Student: The target is Stage V sporulation protein G from Bacillota: MQISEVRLKKRDGDDKFLASGSITFEGMFVVSGIKVMRAKSGDLFVAYPSWKNSDGEYKDVCFPMTKALREDINMQVLSKYEEL

The starting antibody Fv is: VH: QVQLVQSGAEVKKPGSSVKVSCKASGYKFTDYSISWVRQAPGQGLEWMGRIYPYTGNKNYAQKFQGRVTITADKSTSTAYMELSSLRSEDTAVYYCARGFKLSPGVYLLDYWGQGTTVTVSS VL: QSVLTQPPSASGTPGQRVTISCSGSSSNFGSLGINWYQQLPGTAPKLLIYDNSFRARGVPDRFSGSKSGTSASLAISGLQSEDEADYYCAAYDDSLDVDVFGGGIKLTVL

Computed backbone of the complex, before any changes:
């Protein structure tokens, strides 16, 4: 399952939520609500679209189920962020 | 494009200190870490330590704890490595490298400086 | 802390497939993501492979990585003279926040 496009926009005025956008798979399926976030350590990471359940917990709406796809998404999204 | 440009070669006497600079360009300096890696003549790569410019947090390899100081200046996008109490075995090429954590347990050094030769001789 | 061990040298002829190995302690090697760096003579190291098997940007697909048990491997198919270099495996210890390099292996292309 191949990523065909990553779109990101930089977010102004927040040093923890740095960018948002989408991933397109195979030119056929789009996942919106992808975020580039900064951890307390200073490291950047990719956050997936989520919703808040009745217990106040955030649950991802969609996410990669394999380590391989997760690593590929991380690399391509963070690389796209660098280009902004 | 990402570029790390290091300061020039140094010749030092035993017991002195050296401070090597690494100027970063082509990316947001505070989004990535900087590691320092050295290589003695004919030897392998040896990781010395890392700084996270955003937080100022540092971590050093145990071998260098107490002798190495890694710093960063956000206003000039420059990292520094200072090694004190130099000995002949500290003769090496010293590299800076940009790094980031891709995921838990996976840390990449994706762009490297050209290296700085430090020679320690009496 | 993990220790990564590599043989000191390897060789091959143009067009061959060669495999370069890296081994570690058995206790935590299975959880490590192994990276591979190429160092051409007189140059800085370059990231080739990350997290066992992913190719870095611009790296030809004749370079491939794998990990099994206590060993990681870098394979180079269609060996070319410009592949003559030193190759280092590396790992990140997440608990200590440190990197570790193997001793390196000199690949000669005959």
């Amino acid at each position: 399952m191949q990523i065909s496009e990553v779109r990101l926009k930089k977010r102004d005025g927040d040093d923890k939520f740095l960018a948002s956008g989408s991933i397109t798979f195979e030119g056929m399926f789009v996942v919106s609500g992808i975020k580039v976030m900064r951890a307390k350590s200073g490291d950047l990471f990719v956050a997936y679209p989520s919703w808040k359940n009745s217990d106040g917990e955030y649950k991802d709406v969609c996410f990669p189920m394999t380590k391989a796809l997760r690593e590929d998404i991380n690399m391509q999204v963070l690389s796209k962020y660098e280009e902004l | 494009q990402v570029q790390l440009v290091q300061s020039g070669a140094e010749v030092k006497k035993p017991g002195s200190s050296v401070k090597v600079s690494c100027k970063a360009s082509g990316y947001k300096f505070t989004d990535y870490s900087i590691s320092w890696v050295r290589q003695a003549p004919g030897q392998g790569l040896e990781w010395m330590g890392r700084i996270y410019p955003y937080t100022g947090n540092k971590n050093y390899a145990q071998k260098f704890q107490g002798r190495v100081t890694i710093t960063a200046d956000k206003s000039t996008s420059t990292a520094y490595m200072e090694l004190s109490s130099l000995r002949s075995e500290d003769t090496a090429v010293y590299y800076c490298a940009r790094g980031f954590k891709l995921s838990p347990g996976v840390y990449l050094l994706d762009y490297w400086g050209q290296g700085t030769t430090v020679t320690v001789s009496s | 802390q993990s220790v990564l061990t590599q043989p000191p040298s390897a060789s091959g002829t143009p067009g061959q497939r060669v495999t370069i190995s890296c081994s570690g302690s058995s206790s935590n090697f299975g959880s490590l993501g192994i990276n591979w760096y190429q160092q051409l003579p007189g140059t800085a190291p370059k990231l080739l492979i990350y997290d066992n098997s992913f190719r870095a940007r611009g790296v030809p697909d004749r370079f491939s990585g794998s990990k099994s048990g206590t060993s990681a491997s870098l394979a180079i198919s269609g060996l070319q003279s410009e592949d003559e270099a030193d190759y280092y495996c590396a790992a990140y210890d997440d608990s200590l926040d440190v990197d570790v390099f193997g001793g390196g292996i000199k690949l000669t292309v005959l």

Tutor: All structures and binding effects here are model predictions, so experiments might show something different.

Student: Numbering sequentially along each chain, with H: and L: for the binder's heavy and light chains and no prefix for the target, would you expect H:D31->V to destabilise the complex?

Tutor: Yes, the complex is likely destabilised severely. In CDR-H1, H:D31 forms a salt bridge with R38, hydrogen-bonds to Y81 and rests against L44 and Y81. Valine can make neither polar interaction, a plausible cause, though the variant cannot be placed reliably on the target.

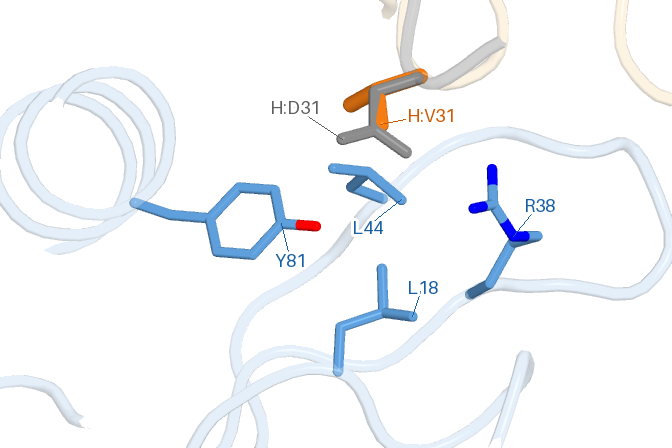
H:D31->V is overlaid on the earlier pose, with the old side chain gray, the new one orange and target residues L18, R38, L44 and Y81 blue. Here and below, any dashes link polar atoms that lie close in one sampled model; some don't hold up in repeat predictions, and the text doesn't count them.

Student: How do H:S103->Y and H:L108->W together change affinity?

Tutor: They probably lower it sharply. In CDR-H3, H:S103 hydrogen-bonds to E71, while H:L108 only grazes M75. Two bulky rings may crowd the interface, but the resulting binding geometry is uncertain, and neither substitution can be blamed alone.

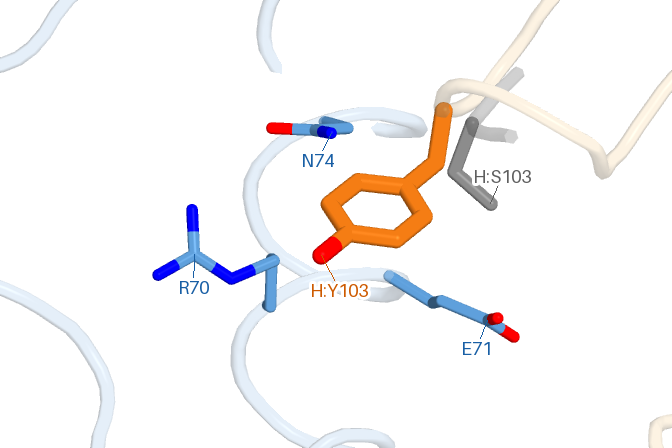
H:S103->Y is shown with R70, E71 and N74.

Student: Would H:F100->V leave the antibody binding any differently from the starting design?

Tutor: Yes, more weakly, by prediction. This CDR-H3 ring lies against M75 and L78 on a target helix, whereas valine just brushes L78. It seems too short to cover that hydrophobic patch, and new contacts elsewhere with E71 and E82 do not compensate.

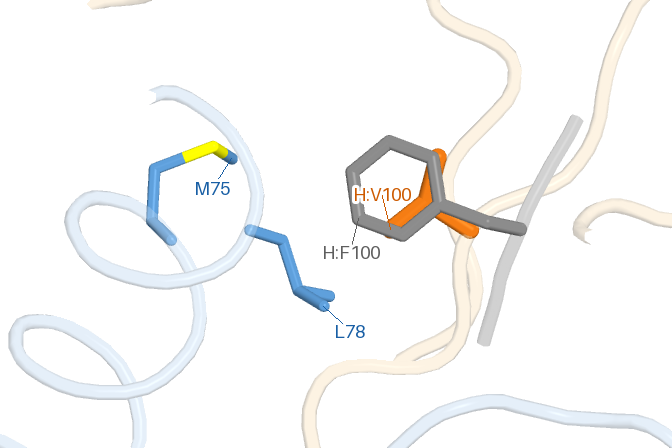
H:F100->V is shown with M75 and L78.

Student: Explain briefly how H:T55->N changes binding.

Tutor: It is predicted to boost binding. Threonine in CDR-H2 only skims the turn at K40, S41 and G42, while asparagine hydrogen-bonds to the K40 backbone. Nearby, H:Y52 gains contact with G42 and a hydrogen bond to D43, and H:N57 bonds to the S41 backbone. The longer amide may seat the whole loop better. This becomes the best design so far.

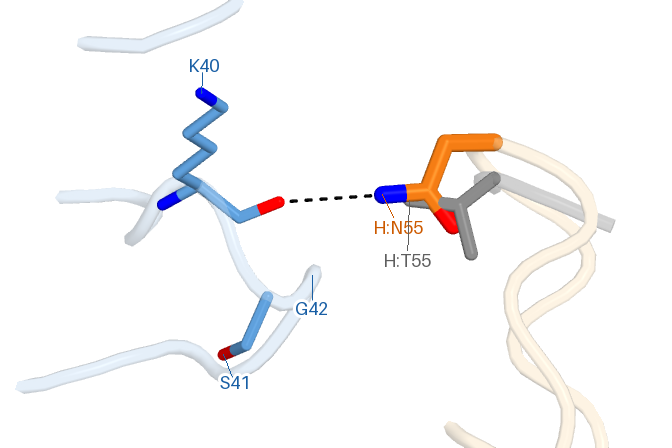
H:T55->N is shown with K40, S41 and G42.

Student: Would you expect H:N55->K to destabilise that complex?

Tutor: Yes, it is likely much less stable. Lysine loses the K40 backbone bond and finds no lasting partner, and H:Y52 loses its G42 contact and D43 hydrogen bond. A long, positive side chain probably fits poorly beside K40.

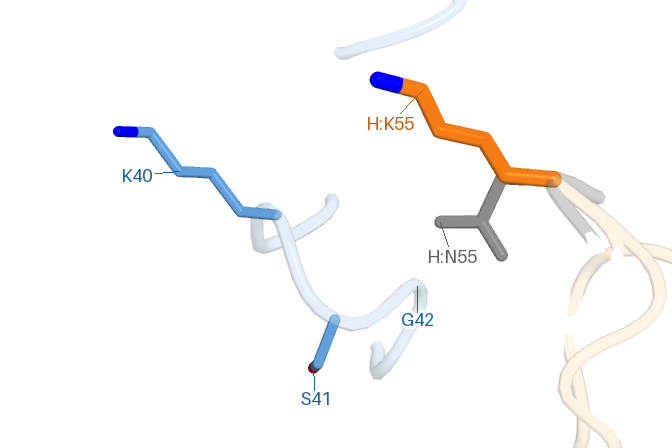
H:N55->K is shown with K40, S41 and G42.

Student: How does H:Y52->E change affinity?

Tutor: It probably lowers it greatly. The tyrosine sits against G42 and D43 and hydrogen-bonds to the latter. No dependable pose emerges with glutamate, but repulsion from the equally negative D43 is a reasonable inference.

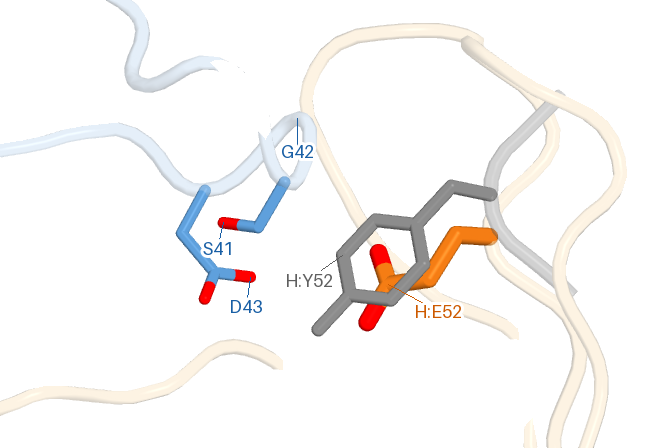
H:Y52->E is shown with S41, G42 and D43.

Student: Would H:N57->D make it bind any differently from the best design so far?

Tutor: Yes, it is expected to bind more weakly. This CDR-H2 position loses its bond to the S41 backbone, and the H:Y52 bond to D43 goes too. Aspartate has asparagine's shape but lacks its hydrogen-bond donor and adds negative charge, either of which could matter.

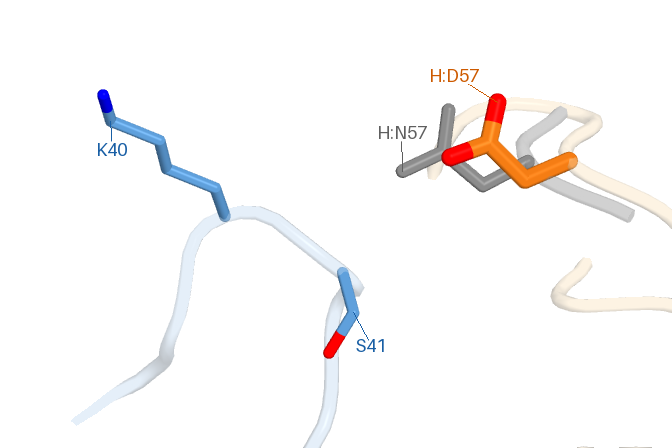
H:N57->D is shown with K40 and S41.

Student: How does H:D31->Y with L:F54->M change binding?

Tutor: The pair erodes predicted binding heavily. It removes both the charge that pairs with R38 and the CDR-L2 ring lying against A68 and E71. The new arrangement is unresolved. The earlier valine result makes H:D31 a suspect, but the two effects cannot be separated.

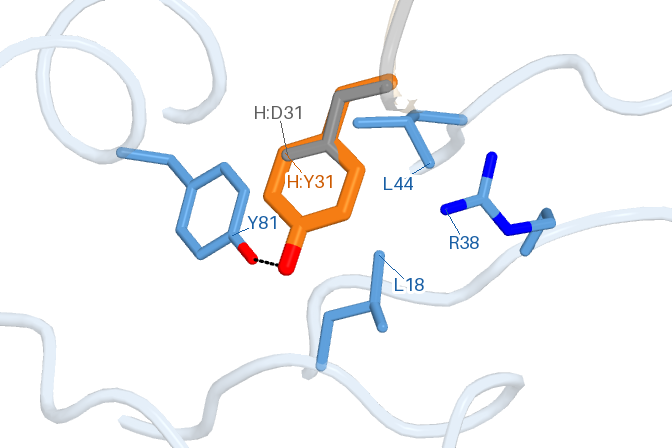
H:D31->Y is shown with L18, R38, L44 and Y81.

Student: Would you expect H:N57->T to destabilise the complex?

Tutor: Yes, it is likely destabilised. The S41 backbone bond disappears, and threonine makes no persistent contact instead. Since a neutral replacement also falls short, the amide itself seems useful in this design.

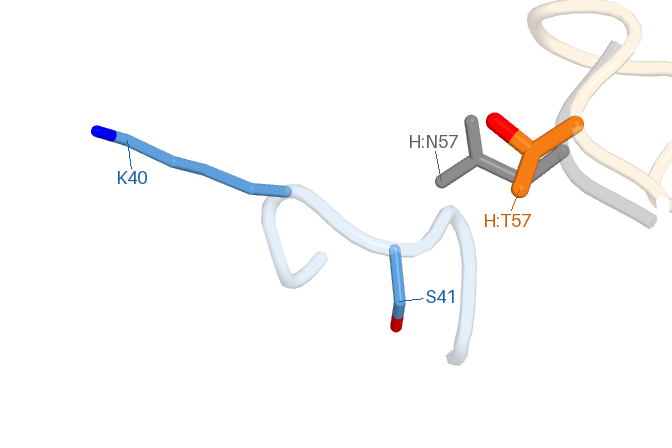
H:N57->T is shown with K40 and S41.

Student: How does H:S103->Y alone change affinity?

Tutor: It probably lowers it. Tyrosine trades serine's hydrogen bond to E71 for packing against K67, R70 and E71, while L:F54 loses touch with E71. A small hydroxyl apparently suits this charged surface better than a large ring.

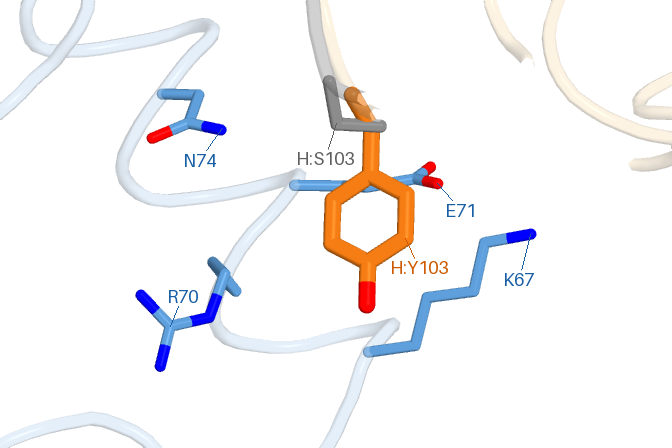
H:S103->Y is shown with K67, R70, E71 and N74.

Student: Would H:T30->I with H:Y52->Q leave it binding any differently?

Tutor: Yes, more strongly, according to the predictions. H:I30 in CDR-H1 keeps the backbone hydrogen bond to R38. H:Q52 still touches G42 and bonds to D43, as a neutral donor can. H:Y54 gains contact with G42, but the H:N57 bond to S41 and the H:F100 contact with L78 are lost. These contacts do not clearly explain the gain, and neither substitution earns sole credit. Both join H:N55 in the best design so far.

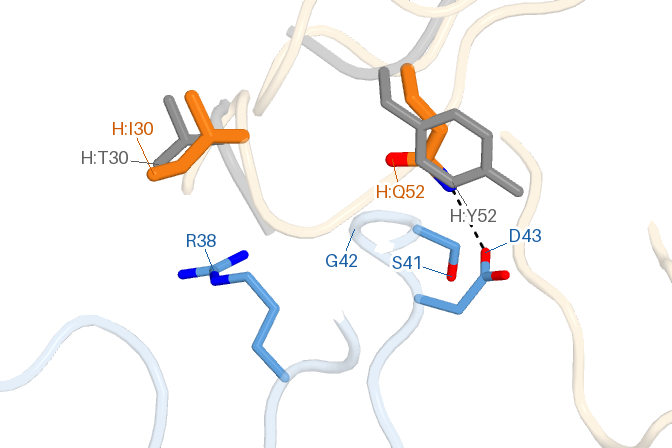
H:Y52->Q and H:T30->I are shown with R38, S41, G42 and D43.

Student: Explain how H:S103->Y changes binding on this new background.

Tutor: It erodes modelled binding here too. The ring again leans on K67, R70 and E71 at the cost of the E71 hydrogen bond, suggesting that broader contact cannot replace that interaction.

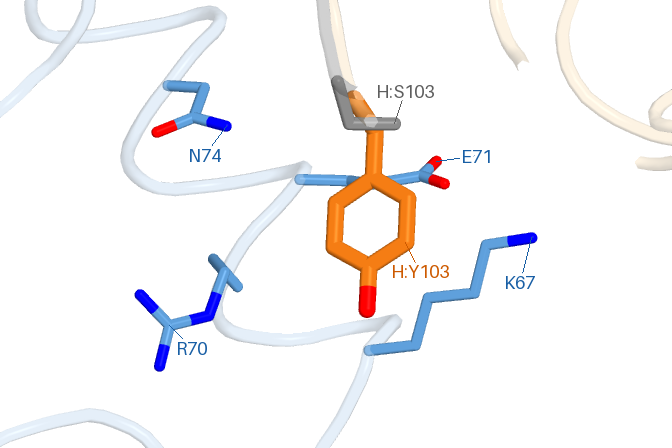
H:S103->Y is shown with K67, R70, E71 and N74.

Student: Would you expect H:L102->V to destabilise the complex?

Tutor: Yes, stability likely falls. This CDR-H3 leucine nestles against N74 and M75 and makes a backbone hydrogen bond to N74. Valine keeps that bond and the M75 contact but loses the N74 packing, perhaps because it is shorter.

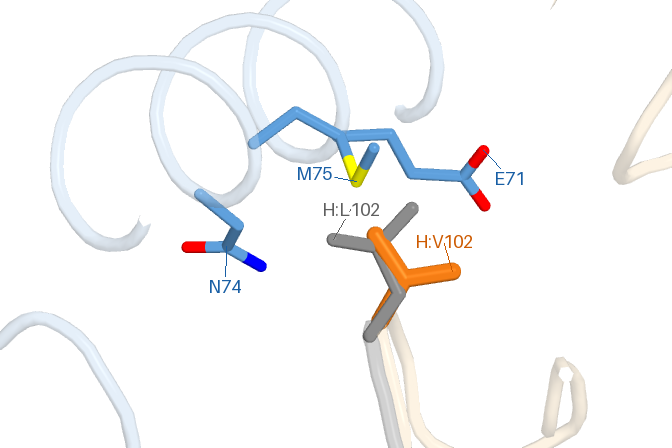
H:L102->V is shown with E71, N74 and M75.

Student: How does H:L102->R change affinity?

Tutor: It probably lowers it. Arginine gains a salt bridge with E71 but gives up the M75 contact and the backbone bond to N74. H:F100 also leaves M75, and H:Q52 loses its D43 bond. Together with valine, this suggests that both leucine's reach and its hydrophobicity matter.

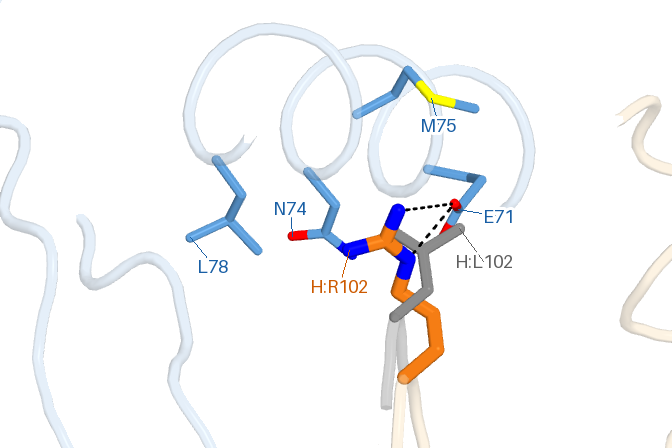
H:L102->R is shown with E71, N74, M75 and L78.

Student: Would H:K101->H make it bind differently from the best design so far?

Tutor: Yes, more weakly in the model. The CDR-H3 lysine's salt bridge with D43 becomes a hydrogen bond, and H:Q52 stops bonding to D43. The stiffer, mostly neutral histidine may fit less well around that aspartate.

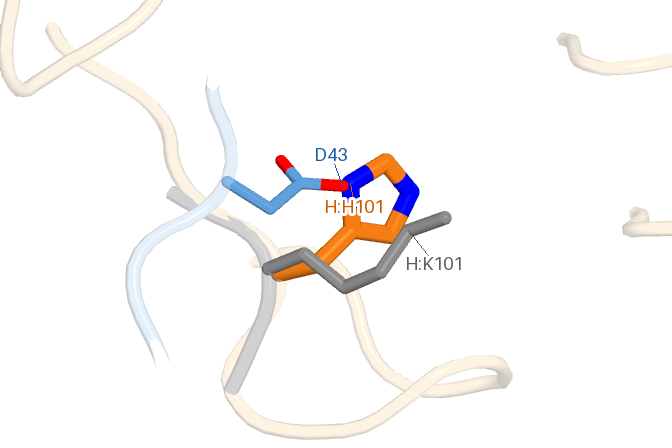
H:K101->H is shown with D43.

Student: Explain briefly how H:Y32->R with H:K101->S changes binding.

Tutor: Computed binding stays about as it is. In CDR-H1, arginine replaces tyrosine's hydrogen bond and packing at E82 with a salt bridge, while serine touches D43 without lysine's salt bridge. A gain and a loss may cancel, and the pair is not carried forward.

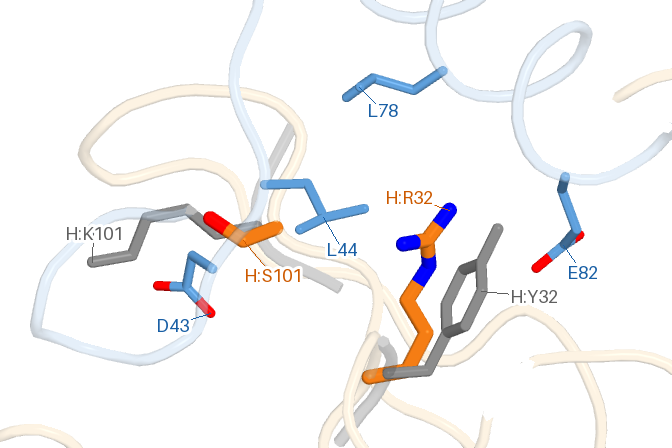
H:Y32->R and H:K101->S are shown with D43, L44, L78 and E82.

Student: Would you expect H:Y32->R alone to destabilise the complex?

Tutor: No, the complex is likely stabilised, and the substitution is kept. Arginine again pairs with E82, H:Y27 gains contact with E82, and H:F100 returns to L78, although H:D31 loses its Y81 bond. Positive charge seems to suit this acidic end of the helix. The comparison implies that serine at H:101 was costly, yet lysine loses its D43 salt bridge here too, so that bridge alone cannot explain the difference.

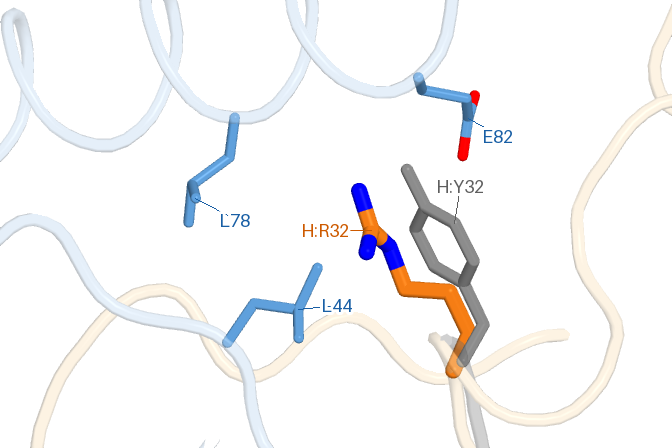
H:Y32->R is shown with L44, L78 and E82.

Student: Which design is best overall?

Tutor: The one combining H:T30->I, H:Y32->R, H:Y52->Q and H:T55->N, which has a confidently modelled interface and is predicted to bind far better than the start: VH: QVQLVQSGAEVKKPGSSVKVSCKASGYKFIDRSISWVRQAPGQGLEWMGRIQPYNGNKNYAQKFQGRVTITADKSTSTAYMELSSLRSEDTAVYYCARGFKLSPGVYLLDYWGQGTTVTVSS VL: QSVLTQPPSASGTPGQRVTISCSGSSSNFGSLGINWYQQLPGTAPKLLIYDNSFRARGVPDRFSGSKSGTSASLAISGLQSEDEADYYCAAYDDSLDVDVFGGGIKLTVL

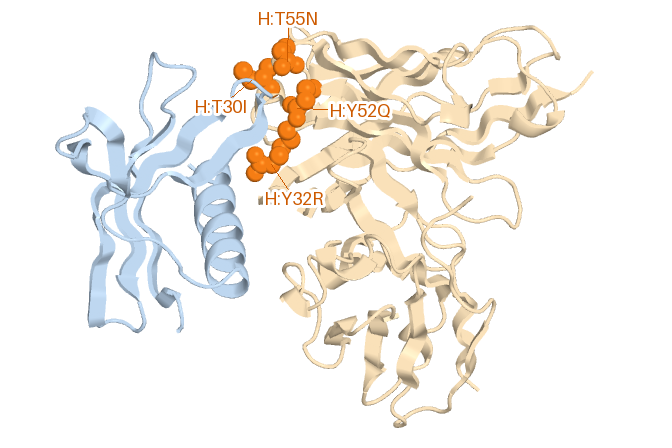
The whole final complex shows the target in pale blue, the binder in pale orange and side chains that differ from the start as orange spheres.

Student: What does this target want from a binder?

Tutor: The predictions favor matched charges, with H:D31 facing R38, and H:R32 and H:R98 facing E82. Along K40 to D43, they favor neutral hydrogen-bonding side chains, namely H:Q52, H:N55 and H:N57, although the last no longer bonds to S41 in the final design. Against the helix, they favor large hydrophobic residues, H:F100 and H:L102, around M75, plus the small hydroxyl of H:S103 at E71. Lysine remains the preferred choice at H:101, beside D43.

They argue against removing the H:D31 carboxylate, putting acids at H:52 or H:57 or lysine at H:55, shrinking the hydrophobic pair, charging H:102, or placing tyrosine at H:103. A new salt bridge or broader packing is not expected to be enough when it displaces interactions that already fit.